# Reading a nanobody interface on a CAP domain-containing protein

The starting design was a nanobody (VHH) modelled against a CAP domain-containing protein. Every structure and effect on binding described here was computed rather than measured.

Target: MWSCKLEAAAESHSQDMAANDYFSHTGPNGAGIEQRVDNQDYVWQAVGENIAAGHTSVSAMVGGWLESPGHCRHIMNDTFTEMGMAKAEDSESRYSTYWTQTLGNPR

Starting nanobody: QVQLVESGGGLVRTGGSLRLSCAASGSSIKDDMVKWYRQAPGLQREWIATIGRRDRTWYASSVEGRFTGSRENEETVYLYLNNLEPEDTAVYYCEVTDFRTAEDYWGQGTQVTVSS

A model of the two together, with the target as the first chain:
């Protein structure tokens, strides 16, 4: 099920990665997914995150995640019942395109 | 695999200065995000500084104006600790995030002790 709150958390992270030219689950201030979803007032029991860079389509991005053991485990995790996803672009950044998928199980 | 060594910790009096080093043995970290954390006894690990690509820097409000991070070369990052206070006493860690894979690597830490 799609969540607008998880989508907003994903968009915030994709935009941050693009604007600050980094590729990590953790922003420059050390903040991770928990802070991002808390900032959207998402009340959660569990949260997870997948990130990708340099892909131009959802199909290419998801295919890369399924081929990666860490990303595949998050996608296949039955704990999560909600998700959101967002892309950001910055042509001056190393990878140009950054994707975040935020997964959640609400409390 | 990136192997990290922090060094430069020690005992210093209030108002003193130290220079910490985070060195990647035999690997370039010039494009990697390097973060500094500290952990005082009985407390959670606290983020304090980040050196990103193109020498961009970020600081926690608790250390801004006193601590300065910089890259020395492709393998080494420094953190300059100035105007140290007893509450700065902690084990200081660096974390490197591989720019290509988003994998995090940690050093073992270096002890900083500030006496009055």
């Amino acid at each position: 099920m799609w969540s607008c709150k998880l989508e907003a958390a994903a968009e915030s992270h994709s935009q941050d990665m693009a604007a600050n030219d980094y590729f990590s689950h953790t922003g420059p201030n050390g903040a991770g997914i928990e802070q991002r979803v808390d900032n959207q007032d998402y009340v959660w029991q569990a949260v997870g995150e997948n990130i990708a860079a340099g892909h131009t389509s959802v199909s290419a991005m998801v295919g890369g995640w399924l081929e990666s053991p860490g990303h595949c485990r998050h996608i296949m995790n039955d704990t999560f019942t909600e998700m959101g996803m967002a892309k950001a672009e910055d042509s001056e950044s190393r990878y140009s395109t950054y994707w975040t998928q935020t997964l959640g199980n609400p409390r | 695999q990136v192997q990290l060594v922090e060094s430069g910790g020690g005992l210093v009096r209030t108002g003193g200065s130290l220079r910490l080093s985070c060195a990647a043995s035999g690997s370039s970290i010039k494009d990697d995000m390097v973060k500094w954390y500290r952990q005082a006894p009985g407390l959670q690990r606290e983020w304090i500084a980040t050196i990103g690509r193109r020498d961009r820097t970020w600081y926690a409000s608790s250390v801004e104006g006193r601590f300065t991070g910089s890259r020395e070369n492709e393998e080494t990052v420094y953190l300059y600790l100035n105007n140290l206070e007893p509450e700065d006493t902690a084990v200081y860690y660096c974390e490197v995030t591989d720019f290509r894979t988003a994998e995090d690597y940690w050093g073992q830490g270096t002890q900083v002790t500030v006496s009055s």

Numbering is sequential along each chain, not by antibody convention. The binder sat mainly on loops of the target. Its CDR1, CDR2 and framework residue Trp47 gathered around target Pro28, while CDR3 lay against target Tyr22, Phe23, Ser24, Arg94 and Tyr95. Salt bridges joined binder Asp31 to target Arg94 and binder Arg53 to target Asp21.

## Design 1: T101V

With T101V in the binder, predicted affinity held about level. Neither threonine nor the similarly shaped valine made steady target contact from this CDR3 position, which may explain why the hydroxyl was dispensable. The starting design stayed in place.

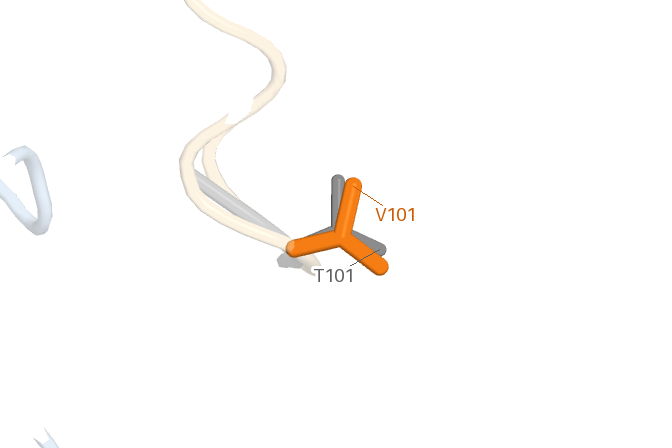
T101V, with no target residue near enough to draw; close-ups show old side chains in gray, new ones in orange and target residues in blue. The close-ups each come from a single predicted structure, whose polar contacts are dashed; a bond that most other predictions lack is treated as absent in the text.

## Design 2: G52L

The G52L variant's predicted engagement with the target intensified. In CDR2, glycine had made no steady contact, whereas leucine packed against target Pro28. Covering that nonpolar ring plausibly outweighed the loss of a hydrogen bond from binder Trp47 and some packing by binder Lys35. This became the best design so far.

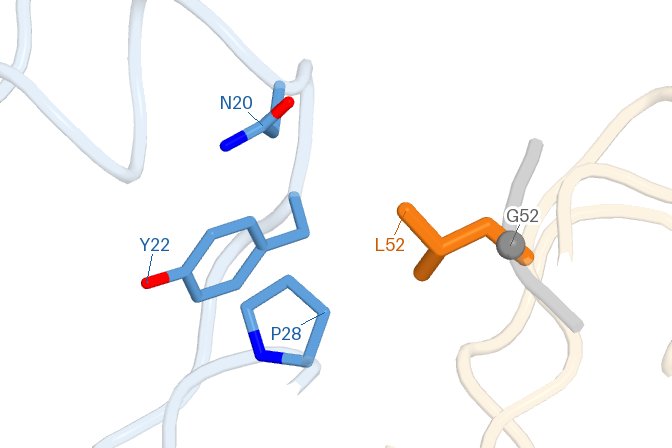
G52L beside target Asn20, Tyr22 and Pro28.

## Design 3: K35V

The K35V form was predicted to grip the target far less tightly. Lys35 in CDR1 had packed on target Thr26 and hydrogen-bonded to its backbone, a bond valine's side chain cannot make. With no reliable placement of the variant, the cause remained uncertain, and the mutation was dropped.

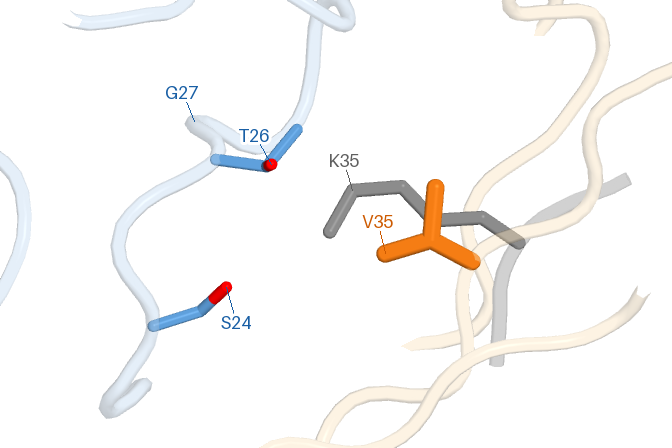
K35V near target Ser24, Thr26 and Gly27.

## Design 4: A102P

Relative to the best design so far, A102P was predicted to bind worse. Proline kept this CDR3 position's packing on target Phe23 and also reached Ser24, so the contacts do not explain the decline. Its ring may have constrained the loop unfavorably. Alanine was retained.

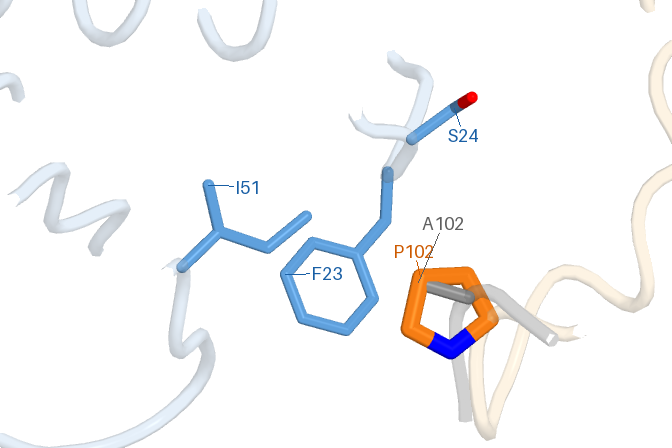
A102P with target Phe23, Ser24 and Ile51.

## Design 5: A102G

With A102G, predicted binding got much worse, and the complex could not be modelled confidently. Glycine removes the methyl group that lay against target Phe23 and loosens the backbone. Together with the proline result, this suggested a need for a small side chain with ordinary backbone flexibility. Alanine again stayed.

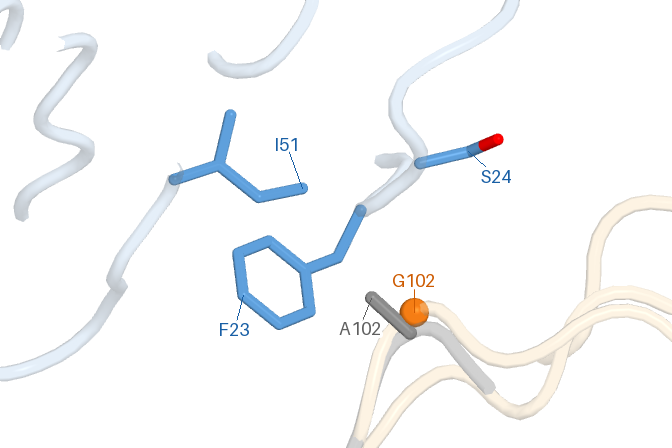
A102G with target Phe23, Ser24 and Ile51.

## Design 6: T50W

In the T50W variant, predicted recognition of the target was far poorer. Thr50 in CDR2 had both packed on target Pro28 and hydrogen-bonded to its backbone. Tryptophan was probably too bulky for that spot, although no dependable structure emerged to show it. The mutation was discarded.

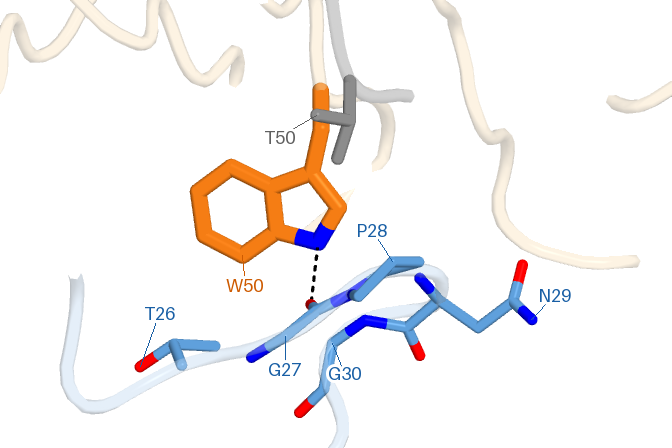
T50W beside the target loop from Thr26 to Gly30.

## Design 7: R53E and D98M

When R53E and D98M went into the binder, predicted affinity fell. Arg53 in CDR2 had formed a salt bridge with target Asp21 while lying near the like-charged target Arg94. Glutamate reversed this, pairing with Arg94 but facing Asp21. CDR3 position 98 only grazed target Phe23 before and after, and binder Arg56 lost its hydrogen bond to target Asn20. Neither mutation could be blamed alone, and neither was kept.

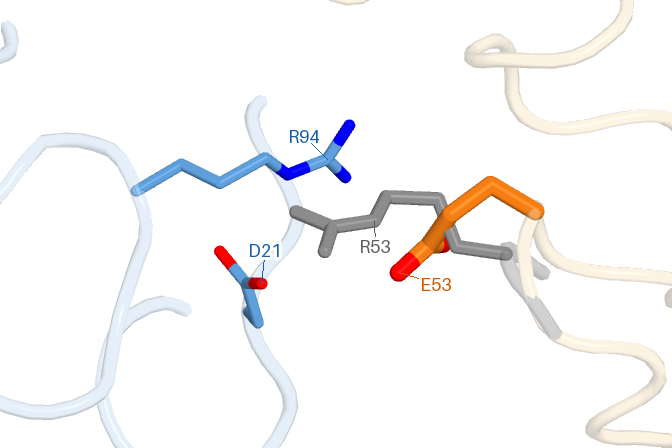
R53E with target Asp21 and Arg94.

## Design 8: D31R

The D31R variant's modelled engagement faded sharply, leaving no trustworthy arrangement of the complex. Asp31 in CDR1 had packed against target Arg94 and formed a salt bridge with it. Arginine presumably turned that attraction into repulsion, so aspartate stayed.

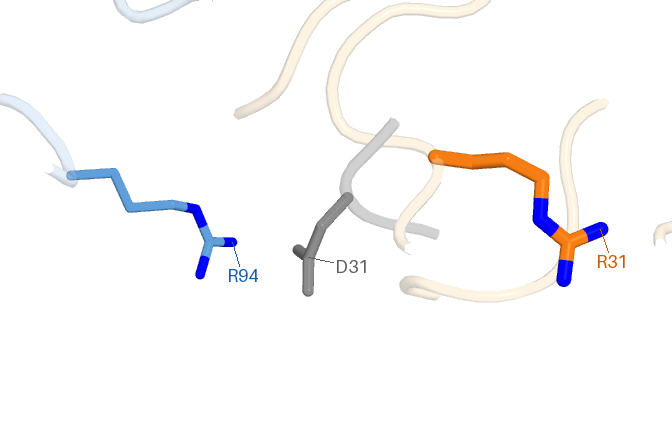
D31R with target Arg94.

## Design 9: R53Y and D104S

The form carrying R53Y and D104S was predicted to grip about as tightly. Binder Tyr53 replaced the salt bridge to target Asp21 with a hydrogen bond and packed on both Asp21 and Arg94, suggesting that a neutral hydrogen-bond donor can serve here. CDR3 position 104 made no steady contact either way, and binder Asp31 lost its salt bridge. The pair was not adopted.

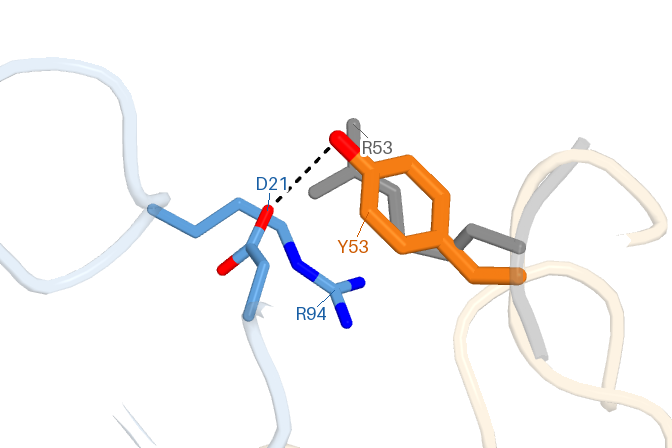
R53Y with target Asp21 and Arg94.

## Design 10: L52S

Compared with the best design so far, L52S was expected to bind worse. The small, polar serine gave up leucine's packing on target Pro28. Binder Trp47 regained contacts with Pro28 and binder Arg54 paired with target Asp21, but these apparently did not compensate. Leucine was kept.

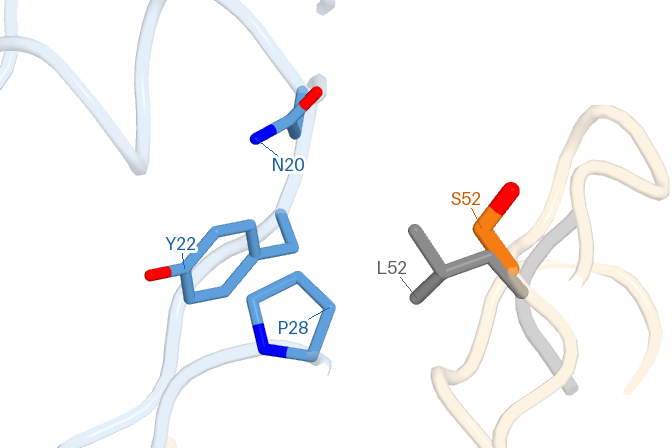
L52S beside target Asn20, Tyr22 and Pro28.

## Design 11: K35V and R100P

As for K35V combined with R100P, predicted binding got better. Binder Val35 made no steady contact, giving up the hydrogen bond to target Thr26. In CDR3, Arg100 had brushed target Phe23 and Tyr95, and proline brushed Phe23 and His71. Elsewhere, binder Leu52 gained packing on target Tyr22, binder Thr97 a hydrogen bond to target Ser24, and binder Phe99 packing on target Ala53. Binder Asp31 lost its salt bridge to target Arg94, and Phe99 its packing there.

Since K35V alone had fared so poorly, its effect evidently depended on context. Proline may have reshaped CDR3 so that lysine was no longer needed, but R100P was never tried alone. Both mutations were carried forward.

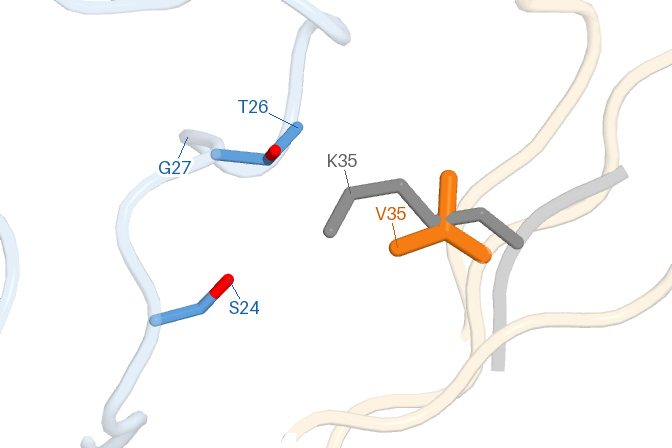
K35V near target Ser24, Thr26 and Gly27.

## Design 12: D98S

In the D98S variant, computed recognition was poorer. Both side chains made only glancing contact with target Phe23, while binder Arg56 lost its hydrogen bond to target Asn20. The effect may have been indirect, perhaps through the shape of CDR3. Aspartate remained.

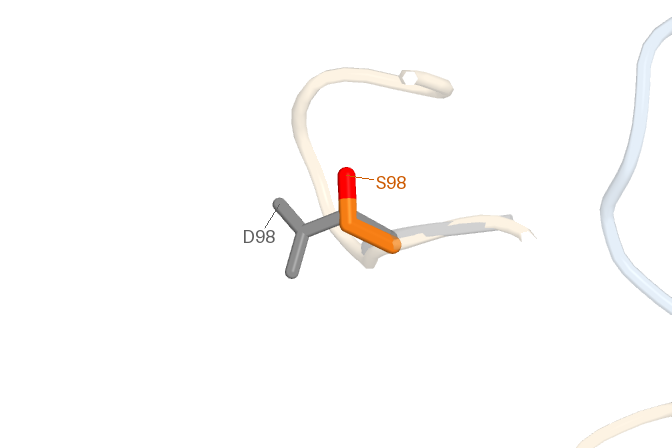
D98S, with no target residue near enough to draw.

## Design 13: R56H and D104T

Putting R56H and D104T into the binder lowered predicted affinity. Arg56 in CDR2 had hydrogen-bonded to target Asn20, whereas the shorter histidine made no steady contact. Position 104 lost only a faint touch on target Ser24, and binder Arg54 gained a salt bridge to target Asp21. The lost hydrogen bond is a plausible cause, though it was not isolated. Both mutations were dropped.

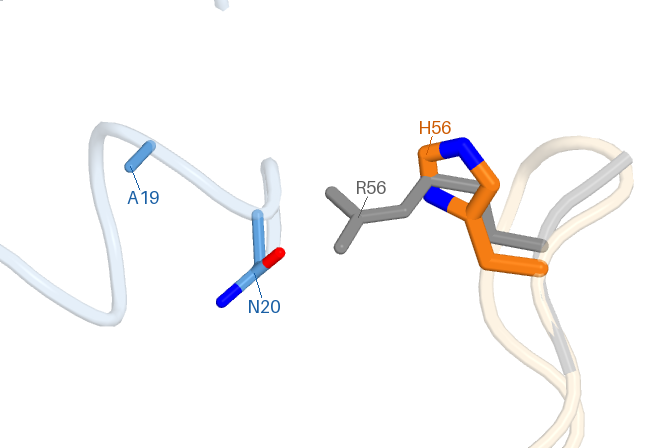
R56H near target Ala19 and Asn20.

## Design 14: F99I

The F99I variant's predicted engagement faded greatly, and its position on the target was uncertain. Phe99 in CDR3 had packed against target Phe23, Ala53 and Tyr95. Isoleucine is also hydrophobic, but its branched shape probably could not replace a flat ring among these aromatic neighbors. Phenylalanine stayed.

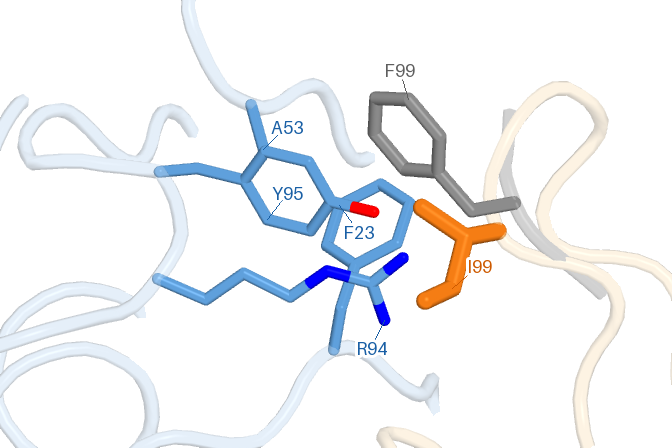
F99I among target Phe23, Ala53, Arg94 and Tyr95.

## Design 15: E95S

The E95S form was predicted to grip the target more tightly. Binder Glu95, at the base of CDR3, had only skimmed target Thr26, and serine made no steady contact. No new contact explains the gain, though removing an unpaired charge near the interface may have helped, particularly with binder Lys35 gone. This became the best design so far.

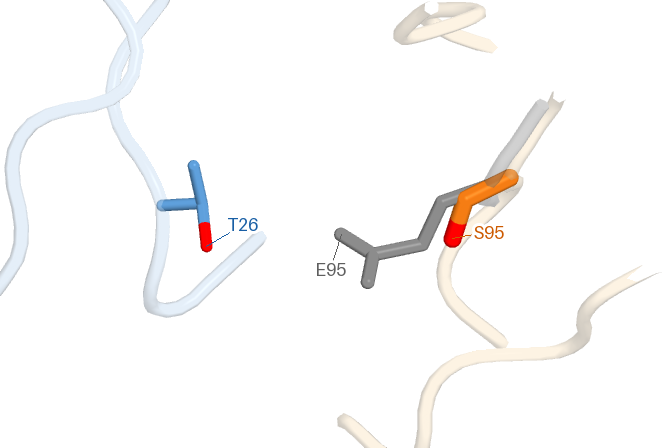
E95S near target Thr26.

## Design 16: L52Y and T97L

Relative to the best design so far, L52Y with T97L was predicted to bind far worse, and no convincing complex emerged. Binder Leu52 had packed on target Tyr22 and Pro28, while Thr97 in CDR3 had packed on target Phe23 and Ser24 and hydrogen-bonded to the latter. Both replacements are larger and leucine lacks a hydroxyl, so either could have disrupted the fit. Neither was kept.

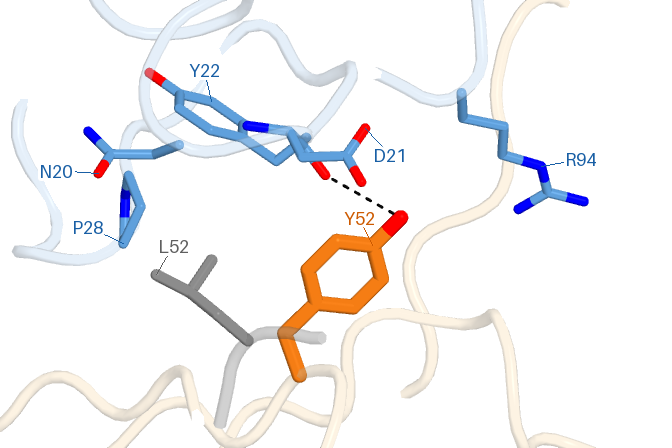
L52Y with target Asn20, Asp21, Tyr22, Pro28 and Arg94.

## Design 17: T50G

With T50G, predicted binding got much worse. Glycine lost both the packing and the backbone hydrogen bond that binder Thr50 made with target Pro28, and binder Leu52 also came off that ring. New contacts from binder Asp31, Tyr37 and Trp47 did not make up for this. Given the tryptophan result, threonine's size and hydroxyl seemed well matched to the site, and it was retained.

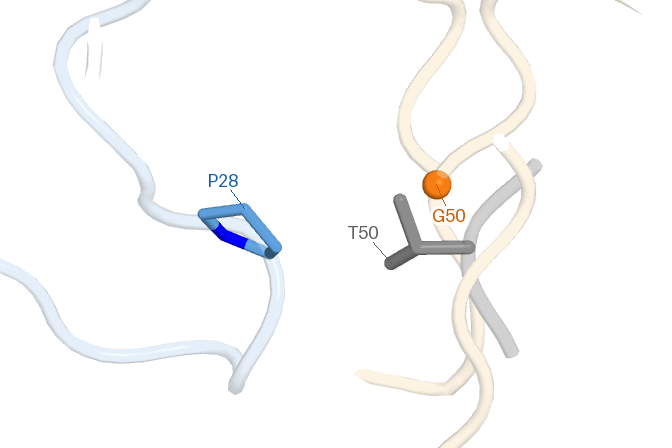
T50G beside target Pro28.

## What this target wants from a binder

The best design overall was Design 15, carrying K35V, G52L, E95S and R100P. It was predicted to bind far better than the start, with moderate confidence in the modelled interface.

Final nanobody: QVQLVESGGGLVRTGGSLRLSCAASGSSIKDDMVVWYRQAPGLQREWIATILRRDRTWYASSVEGRFTGSRENEETVYLYLNNLEPEDTAVYYCSVTDFPTAEDYWGQGTQVTVSS

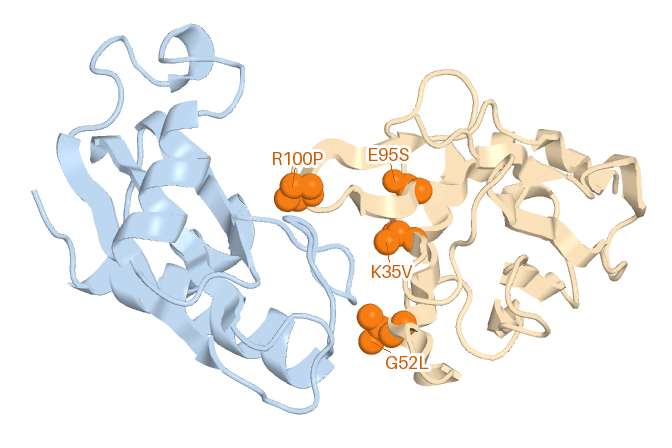
The final complex, with the target pale blue, the binder pale orange and side chains that differ from the start as orange spheres.

The predictions favor close packing around target Pro28, with a small hydrogen-bonding threonine at binder position 50 and a medium-sized hydrophobic leucine at 52, flanked by binder Trp47 and Trp58. Around target Phe23, they favor an aromatic ring at binder position 99 and alanine at 102, with binder Thr97 bonding to target Ser24.

Among polar contacts, they favor acidic binder residues near target Arg94, where Asp31 packed and Asp32 supplied the final salt bridge. Arginine, or possibly tyrosine, suits binder position 53 opposite target Asp21, and the long Arg56 reaches target Asn20. Binder Asp98 and the smaller, neutral Ser95 were preferred despite little or no direct contact.

The predictions argue against a positive charge at binder position 31, very large or absent side chains at 50, glycine or serine at 52, isoleucine at 99, and glycine or proline at 102. Valine at 35 was favored only in the company of proline at 100.